Antibody Fv design against Natrialbaceae CheW

Target, CheW from Natrialbaceae (residues unprefixed): MSTTKQTTDDLRTNVLEFALGENRYCVDIGYIAEIVDTADLTAVPNTADHVEGVMDLRGETTKIVNLRKIFGEDDGETLGSRIIVFKRKQDSKERIGWLADEVNQVREIQLQEVDTSVEGDGIAGVIRRDDDFVLWINPTDVRV

Starting Fv (H: heavy, L: light, each numbered sequentially): VH: EVQLQQSGAELVKAGASVKLSCPASGLTVIITRAHWVKQRPEQGLEWIGRIKMYKGTTKFDPKFQGKATITADTSSNTAYLQLSSLTSEDTAVYYCARTWEAFSTYWGQGTTLTVSS VL: DIQMTQSSSSFSVSLGDRVTITCKATEDVKKSVAWYQQKPGSAPRLLISGASTLETGVPSRFSGSGSGKDYTLSITSLQTEDVATYYCQQQRKGKWTFGGGTKLEIK

Here is the predicted structure of the unmutated complex.
């Protein structure tokens, strides 16, 4: 009966908020398999600068990507304390994890509060809070 | 579509200052940087510096400290390069570029600066 | 600071050639390398990012490779529109450094 009245503006989704440097980010929790503490990584030669290495998680090799380097927040010294591990892509055997400085909280957002006029690879939109912002990231678009 | 439309050519006397502009559209100020690059006639590309558009923080090549000032206006999505105490060595084309590190980089068409005696 | 050296300032080339342009960094730049094409009177055009990632709209005859300190831009089957100057660039730690450029000229 009311299905024709439901639009993207009425939809809600849950996002995980996390920090890199001075900036705050979020990603839809539907992409996330788990969150773990950063442990020793096994370096892999001839990979891109943002690939810090691999990690074994319950028998699965996971490629660990340093988002500070991708987003220009790298100070050269800091390795994030947490890893956000993503669900495997349907066409991929490779599991991906993102290093983050902090993992804050899960929040519900209404899609109508997201400014989607922002353009750029990997950006789904911006959520403004008073004098701050949270950058909503589409993990499938981040080049790893 | 991303567009960077730099300000027009300038002819300025030695000793004066000039401020060049690089308004952009199709790009966010939130996470992107603006870079300025100098190219003297028949010479290579020299990086001057960059600004984080939203945070306003800058980095410069040491050669340009004291010569160049880089600013941003987030409401107009515009980066600026100011050059002081102009000499003939400042005669060049000045390019702006916008990027979110590790992603694509977009360039303006360049602004020709000619410094006359 | 990191320096980027392109050993050749120019090449004389023929249409259809395979051309290889090299760039050497003074330290490991971990594939944070871009390649640019510049024609007279025009802004630099990004061809390759991350040492090997081809940018949208760039012909597949262009490719990039390398790791550590040593990087290469290759052009297969050179065409007239490929006559230009090519620059490598490193981007580590928020700073840019350009190589000196390599100009391609048709024989």
């Amino acid at each position: 009966m009311s299905t024709t009245k439901q639009t993207t503006d009425d939809l809600r989704t849950n996002v995980l908020e996390f920090a890199l440097g001075e900036n705050r980010y979020c990603v839809d929790i539907g992409y996330i398999a788990e969150i773990v503490d950063t442990a020793d990584l096994t370096a892999v030669p001839n990979t891109a600068d943002h690939v810090e290495g691999v990690m074994d998680l319950r028998g699965e090799t996971t490629k660990i990507v340093n988002l500070r380097k991708i987003f220009g927040e790298d100070d050269g010294e800091t390795l994030g304390s947490r890893i956000i591990v993503f669900k495997r892509k349907q066409d991929s055997k490779e599991r991906i994890g993102w290093l983050a400085d902090e993992v804050n909280q899960v929040r519900e957002i209404q899609l109508q509060e997201v400014d989607t006029s922002v353009e750029g690879d990997g950006i789904a939109g911006v959520i403004r809070r008073d004098d701050d912002f949270v950058l909503w990231i589409n993990p499938t678009d981040v080049r790893v | 579509e991303v567009q960077l439309q730099q300000s027009g050519a300038e002819l300025v006397k030695a000793g004066a200052s000039v401020k060049l502009s690089c308004p952009a559209s199709g790009l966010t100020v939130i996470i992107t940087r603006a870079h300025w690059v100098k190219q003297r006639p028949e010479q290579g590309l020299e990086w001057i510096g960059r600004i984080k558009m939203y945070k306003g923080t800058t980095k410069f090549d040491p050669k340009f400290q004291g010569k160049a000032t880089i600013t941003a206006d987030t409401s107009s999505n515009t980066a600026y390069l100011q050059l002081s105490s102009l000499t003939s060595e400042d005669t060049a084309v000045y390019y702006c570029a916008r990027t979110w590190e590790a992603f694509s980089t977009y360039w303006g068409q360049g602004t020709t600066l000619t410094v006359s005696s | 600071d990191i320096q980027m050296t392109q050993s050749s300032s120019s090449f004389s080339v023929s249409l259809g050639d395979r051309v290889t342009i090299t760039c050497k960094a003074t330290e490991d730049v971990k594939k944070s390398v871009a390649w640019y094409q510049q024609k007279p009177g025009s802004a630099p055009r990004l061809l390759i990012s991350g040492a090997s990632t081809l940018e949208t709209g760039v012909p597949s005859r262009f490719s990039g490779s390398g790791s550590g300190k040593d990087y290469t831009l290759s052009i297969t089957s050179l065409q007239t529109e490929d006559v230009a100057t090519y620059y490598c660039q490193q981007q580590r730690k928020g700073k840019w450094t350009f190589g000196g450029g390599t100009k391609l000229e048709i024989k």

All structures and binding effects described here are computed predictions, not measurements.

1. H:K55L/L:R92M is predicted to be unfavorable for binding. The swaps remove positive charges from CDR-H2 and CDR-L3. Neither this variant nor the starting design settles into a reliable pose, so contacts cannot explain the difference. The start remains the reference, meaning the best design so far.

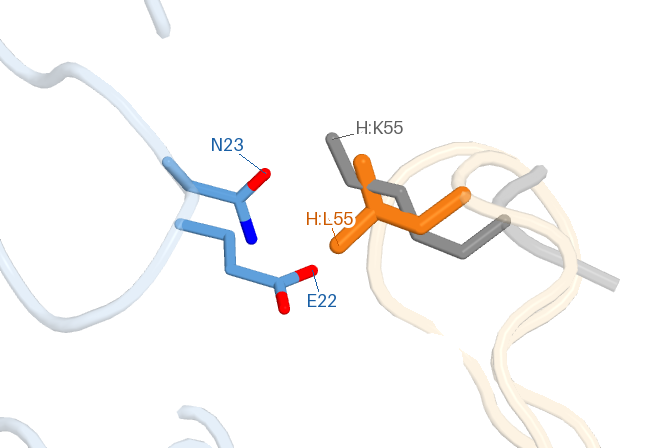
H:K55L near target Glu22 and Asn23, with the old side chain gray, the new one orange and target residues blue. Throughout, dashed lines are the polar contacts of just the one model drawn; some don't hold up in repeat predictions, and the text doesn't count them.

2. As a variant of the reference, H:K55R is a stronger predicted binder. A defined pose appears, with H:Arg55 lying against Glu22, forming salt bridges to Glu22 and Asp132, and hydrogen bonding to Asn23 and the Glu22 backbone. Arginine's broad guanidinium group probably links these partners better than lysine's single amine can. This becomes the reference.

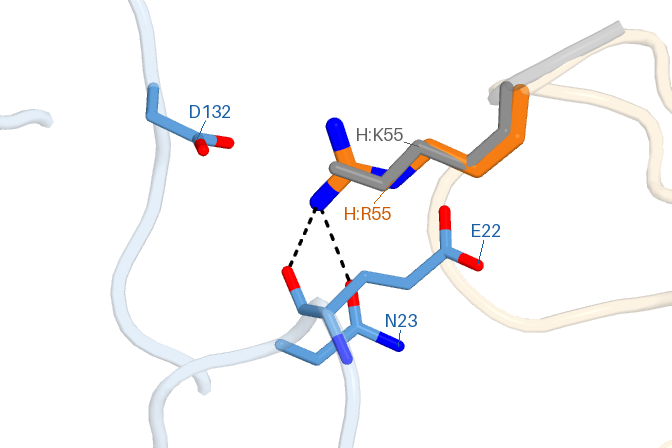
H:K55R with target Glu22, Asn23 and Asp132.

3. H:I30L raises the modelled affinity and is kept. In CDR-H1, H:Ile30 rests on Phe133 and Leu135, whereas H:Leu30 rests on Phe133 and Val126. Both are hydrophobic and equal in size, so the gain likely comes from how leucine's shape fits these target strands.

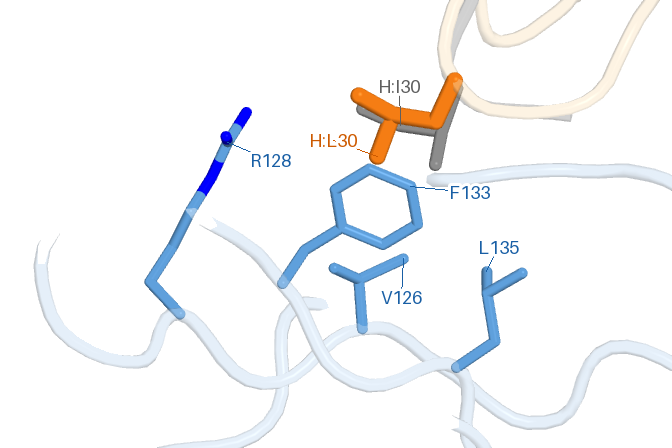
H:I30L with target Val126, Arg128, Phe133 and Leu135.

4. H:Y54I/L:K31R is predicted to be very unfavorable for binding. In the reference, H:Tyr54 of CDR-H2 lies against Phe133, and L:Lys31 of CDR-L1 hydrogen bonds to the Asn46 backbone. The variant has no dependable pose. Losing the aromatic ring or enlarging the lysine could be responsible, and both swaps are dropped.

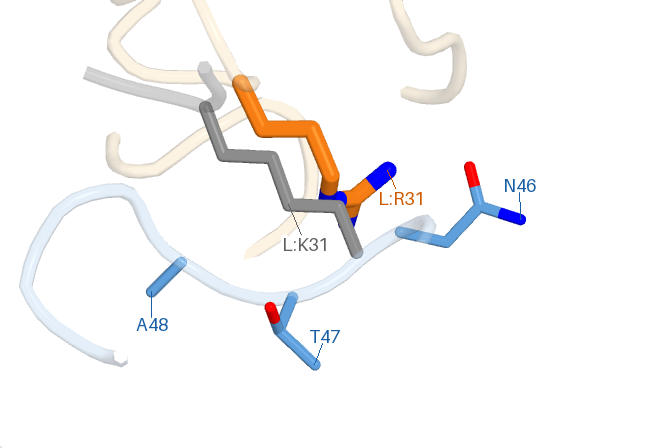
L:K31R with target Asn46, Thr47 and Ala48.

5. H:A102I/L:K31G gives a much weaker predicted binder and is discarded. H:Ala102 in CDR-H3 only grazes Ile70 and Arg143, while glycine at L:31 removes the side chain that reaches Asn46. The model can no longer place the Fv with confidence, and the effects of the swaps cannot be separated.

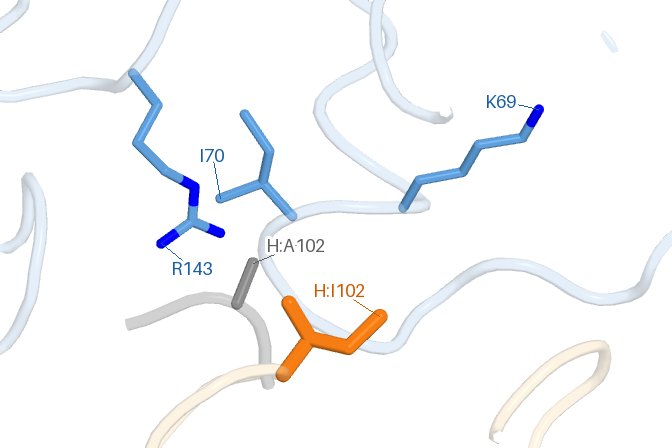
H:A102I with target Lys69, Ile70 and Arg143.

6. H:A102F sharply lowers the computed affinity. This swap alone is enough to lose the pose, which suggests that an aromatic ring is too bulky for the space beside Ile70 in this reference. Alanine stays.

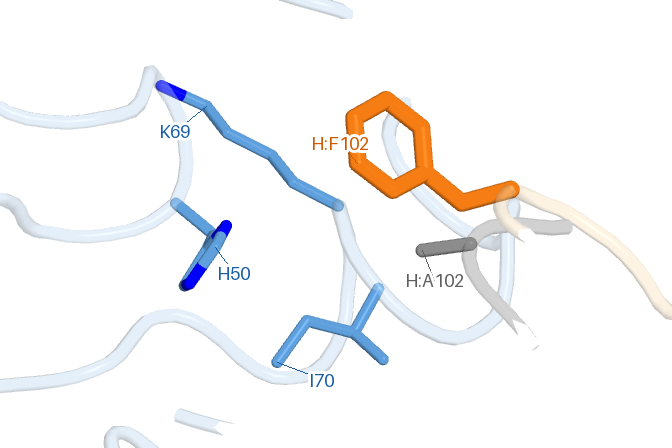
H:A102F with target His50, Lys69 and Ile70.

7. H:R55I is expected to be very unfavorable for binding. Isoleucine cannot supply the salt bridge to Asp132 or the side-chain hydrogen bonds to Glu22 and Asn23, and no clear pose survives. H:Arg55 appears to anchor the Fv on this acidic patch and is retained.

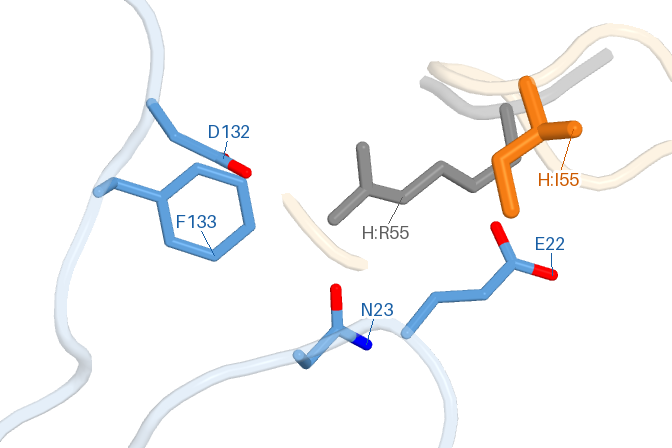
H:R55I laid onto the reference pose, with target Glu22, Asn23, Asp132 and Phe133.

8. H:W100F/H:S104T, both in CDR-H3, gives a stronger predicted binder and becomes the reference. H:Trp100 contacts Phe71 and Ile123 and hydrogen bonds to the Phe71 backbone, while the smaller H:Phe100 lies on Glu119 and Gly120. H:Ser104 brushes Asp121, but H:Thr104 has no lasting partner.

The pose shifts, bringing H:Leu30 against Arg128, H:Lys52 against Glu22 and H:Tyr54 into a hydrogen bond with the Asp131 backbone. H:Ile31 leaves Ile123, and H:Phe103 leaves Phe71 and Asp121. The benefit may come from this overall reseating and cannot be assigned to either swap.

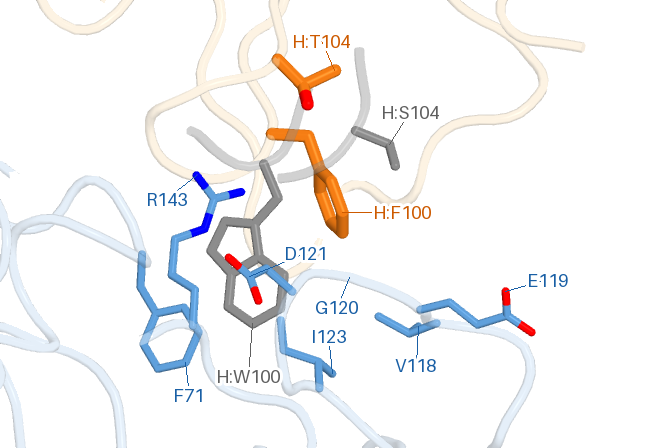
H:W100F/H:S104T with target Phe71, Val118, Glu119, Gly120, Asp121, Ile123 and Arg143.

9. H:A102P/L:S32G greatly lowers the predicted affinity and is dropped. H:Ala102 now makes a backbone-to-backbone hydrogen bond with Ile70, and L:Ser32 of CDR-L1 only skims Asp49. The variant's pose is uncertain. Proline lacks an amide hydrogen and restricts the loop, so it may disrupt that bond, although glycine could also loosen CDR-L1.

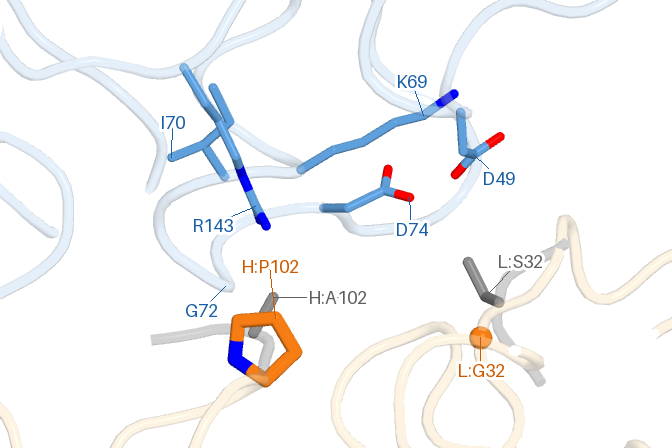
H:A102P/L:S32G with target Asp49, Lys69, Ile70, Gly72, Asp74 and Arg143.

10. H:R33K/H:A102I is computed to be favorable for binding and is carried forward. In CDR-H1, H:Lys33 keeps arginine's salt bridge to Glu73 and contact with Gly72, but its hydrogen bond moves from the Gly72 backbone to that of Phe71. H:Ile102 keeps the backbone bond to Ile70 and adds packing against that helix residue.

H:Phe100 trades Glu119 for Phe71 and Ile123, and H:Ile31 regains Ile123. H:Tyr54 and H:Glu101 lose their bonds to the Asp131 and Asp121 backbones, respectively. Better hydrophobic packing plausibly outweighs these losses. H:A102I also appears in variant 5, so that result may reflect L:K31G or the earlier pose.

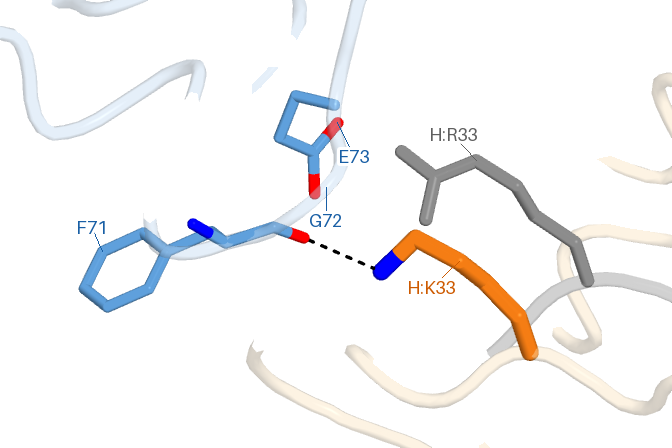
H:R33K with target Phe71, Gly72 and Glu73.

11. H:F103N/L:K30T yields a weaker predicted binder. In CDR-H3, H:Phe103 leans on Arg143, a contact asparagine does not hold. In CDR-L1, L:Lys30 lies against Asp49 with a backbone-to-backbone hydrogen bond, whereas L:Thr30 merely brushes Lys69. The pose moves, and H:Ile31 loses Ile123. H:Tyr54 and H:Glu101 recover their hydrogen bonds, apparently without compensating. The reference stands.

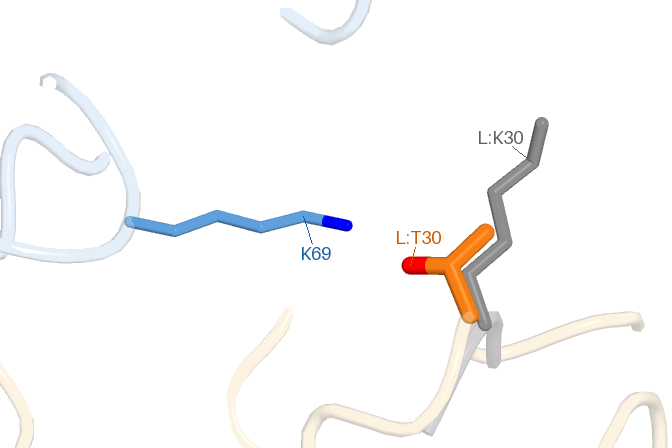
L:K30T near target Lys69, with the old binder laid onto the new pose.

12. H:L30Y/H:E101D raises the expected affinity and becomes the reference. H:Tyr30 keeps leucine's contacts with Val126 and Phe133, and also packs against and hydrogen bonds to Arg128. In CDR-H3, the shorter H:Asp101 stays on Ile70 and Phe71, giving up glutamate's salt bridge to Arg143 but avoiding its close approach to the like-charged Asp121.

H:Ile31 moves from Ile123 and Phe133 to Phe71, and H:Tyr54 bonds to the Asp131 backbone again. Either tyrosine's wider coverage or reduced charge repulsion could explain the gain.

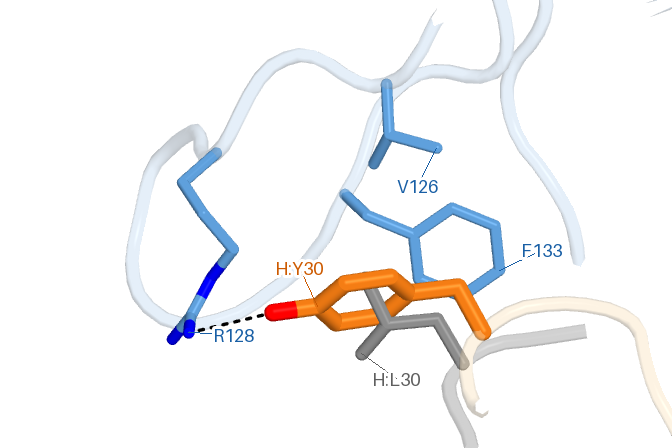
H:L30Y with target Val126, Arg128 and Phe133.

13. H:Y54K is predicted to be unfavorable for binding. H:Tyr54 covers Asp132 and Phe133 and bonds to the Asp131 backbone, but lysine keeps only Phe133 and forms no salt bridge despite the nearby acids. H:Phe100 also slips from Gly120 and Ile123 to Val118. The site seems to suit a hydroxyl-bearing ring better than another positive charge, and tyrosine stays.

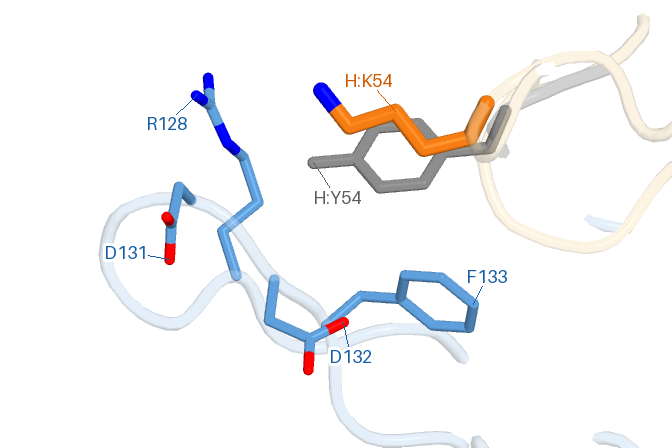
H:Y54K with target Arg128, Asp131, Asp132 and Phe133.

14. H:R55K/H:T105D is a weaker predicted binder than the reference and is set aside. H:Lys55 keeps the bond to the Glu22 backbone and touches Phe133, but loses the salt bridges and the Asn23 bond. L:Lys30 also loses its backbone bond with Asp49. Neither residue at H:105 in CDR-H3 steadily contacts the target, so lysine is the likelier cause, consistent with variant 2.

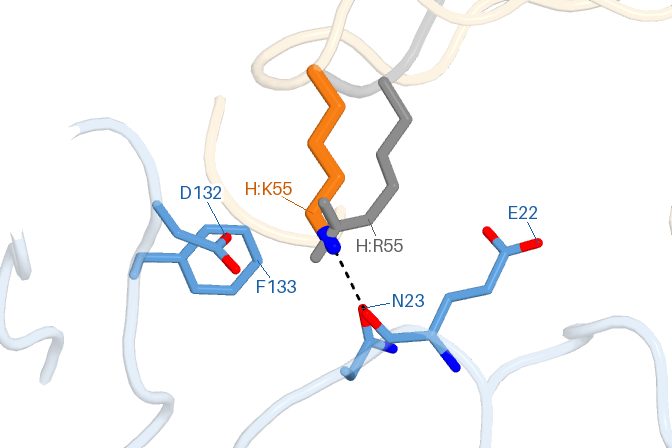
H:R55K with target Glu22, Asn23, Asp132 and Phe133.

15. L:E55H leaves the modelled affinity about unchanged. L:Glu55 in CDR-L2 makes only glancing contact with Arg143, and histidine makes none that persists. This peripheral position appears to contribute little, and the reference keeps glutamate.

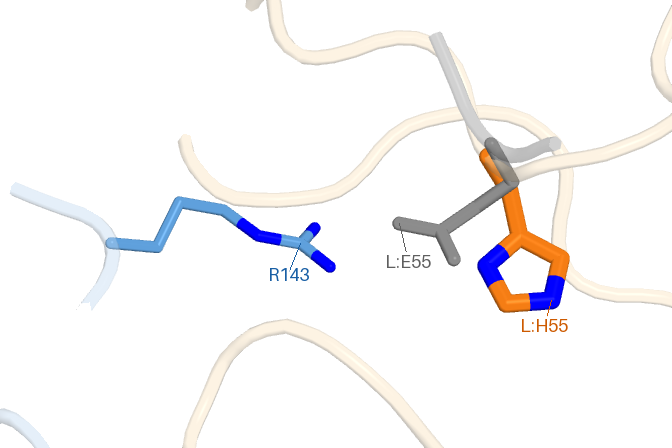
L:E55H with target Arg143.

16. H:Y30D/L:G94A is expected to be unfavorable for binding and is not adopted. H:Asp30 still touches Val126 and Phe133, but replaces tyrosine's packing and hydrogen bond at Arg128 with a salt bridge. L:94 in CDR-L3 stays marginal, grazing Asp75 instead of Gly72 and Asp74. Placing a carboxylate against hydrophobic residues may cost more than the salt bridge returns, though alanine's effect is not isolated.

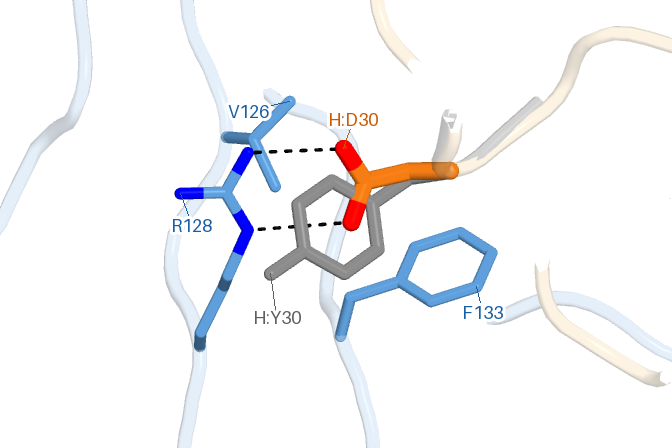
H:Y30D with target Val126, Arg128 and Phe133.

The best design overall is variant 12, which has a confidently modelled interface and is predicted to bind far better than the start. It carries H:I30Y/H:R33K/H:K55R/H:W100F/H:E101D/H:A102I/H:S104T, with the light chain unchanged.

Final Fv: VH: EVQLQQSGAELVKAGASVKLSCPASGLTVYITKAHWVKQRPEQGLEWIGRIKMYRGTTKFDPKFQGKATITADTSSNTAYLQLSSLTSEDTAVYYCARTFDIFTTYWGQGTTLTVSS VL: DIQMTQSSSSFSVSLGDRVTITCKATEDVKKSVAWYQQKPGSAPRLLISGASTLETGVPSRFSGSGSGKDYTLSITSLQTEDVATYYCQQQRKGKWTFGGGTKLEIK

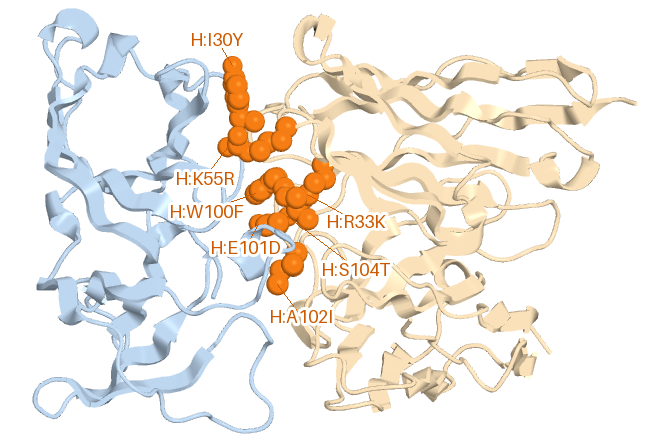
The final complex, with the target pale blue, the binder pale orange and side chains that differ from the start as orange spheres.

Against this CheW, the predictions favor positive side chains facing the acidic residues. The clearest case is arginine at H:55, bridging Glu22 and Asp132. Lysines at H:33 and H:52 meet Glu73, H:Lys59 meets Asp74, and L:Arg92 meets Asp49.

They also favor tyrosines at H:30 and H:54, which cover the strand surface around Phe133 while hydrogen bonding at its edges. The Ile70–Phe71 helix takes hydrophobic packing from H:Ile31, H:Phe100 and H:Ile102, with the short H:Asp101 alongside and a backbone bond from H:102. H:Phe103 covers Arg143, while L:Lys30 and L:Lys31 hold the loop at Asp49 and Asn46.

The predictions argue against replacing H:Arg55, putting lysine at H:54 or placing phenylalanine at H:102. On weaker evidence from paired swaps, they also disfavor aspartate at H:30, proline at H:102, and changes to H:Phe103 or the CDR-L1 lysines.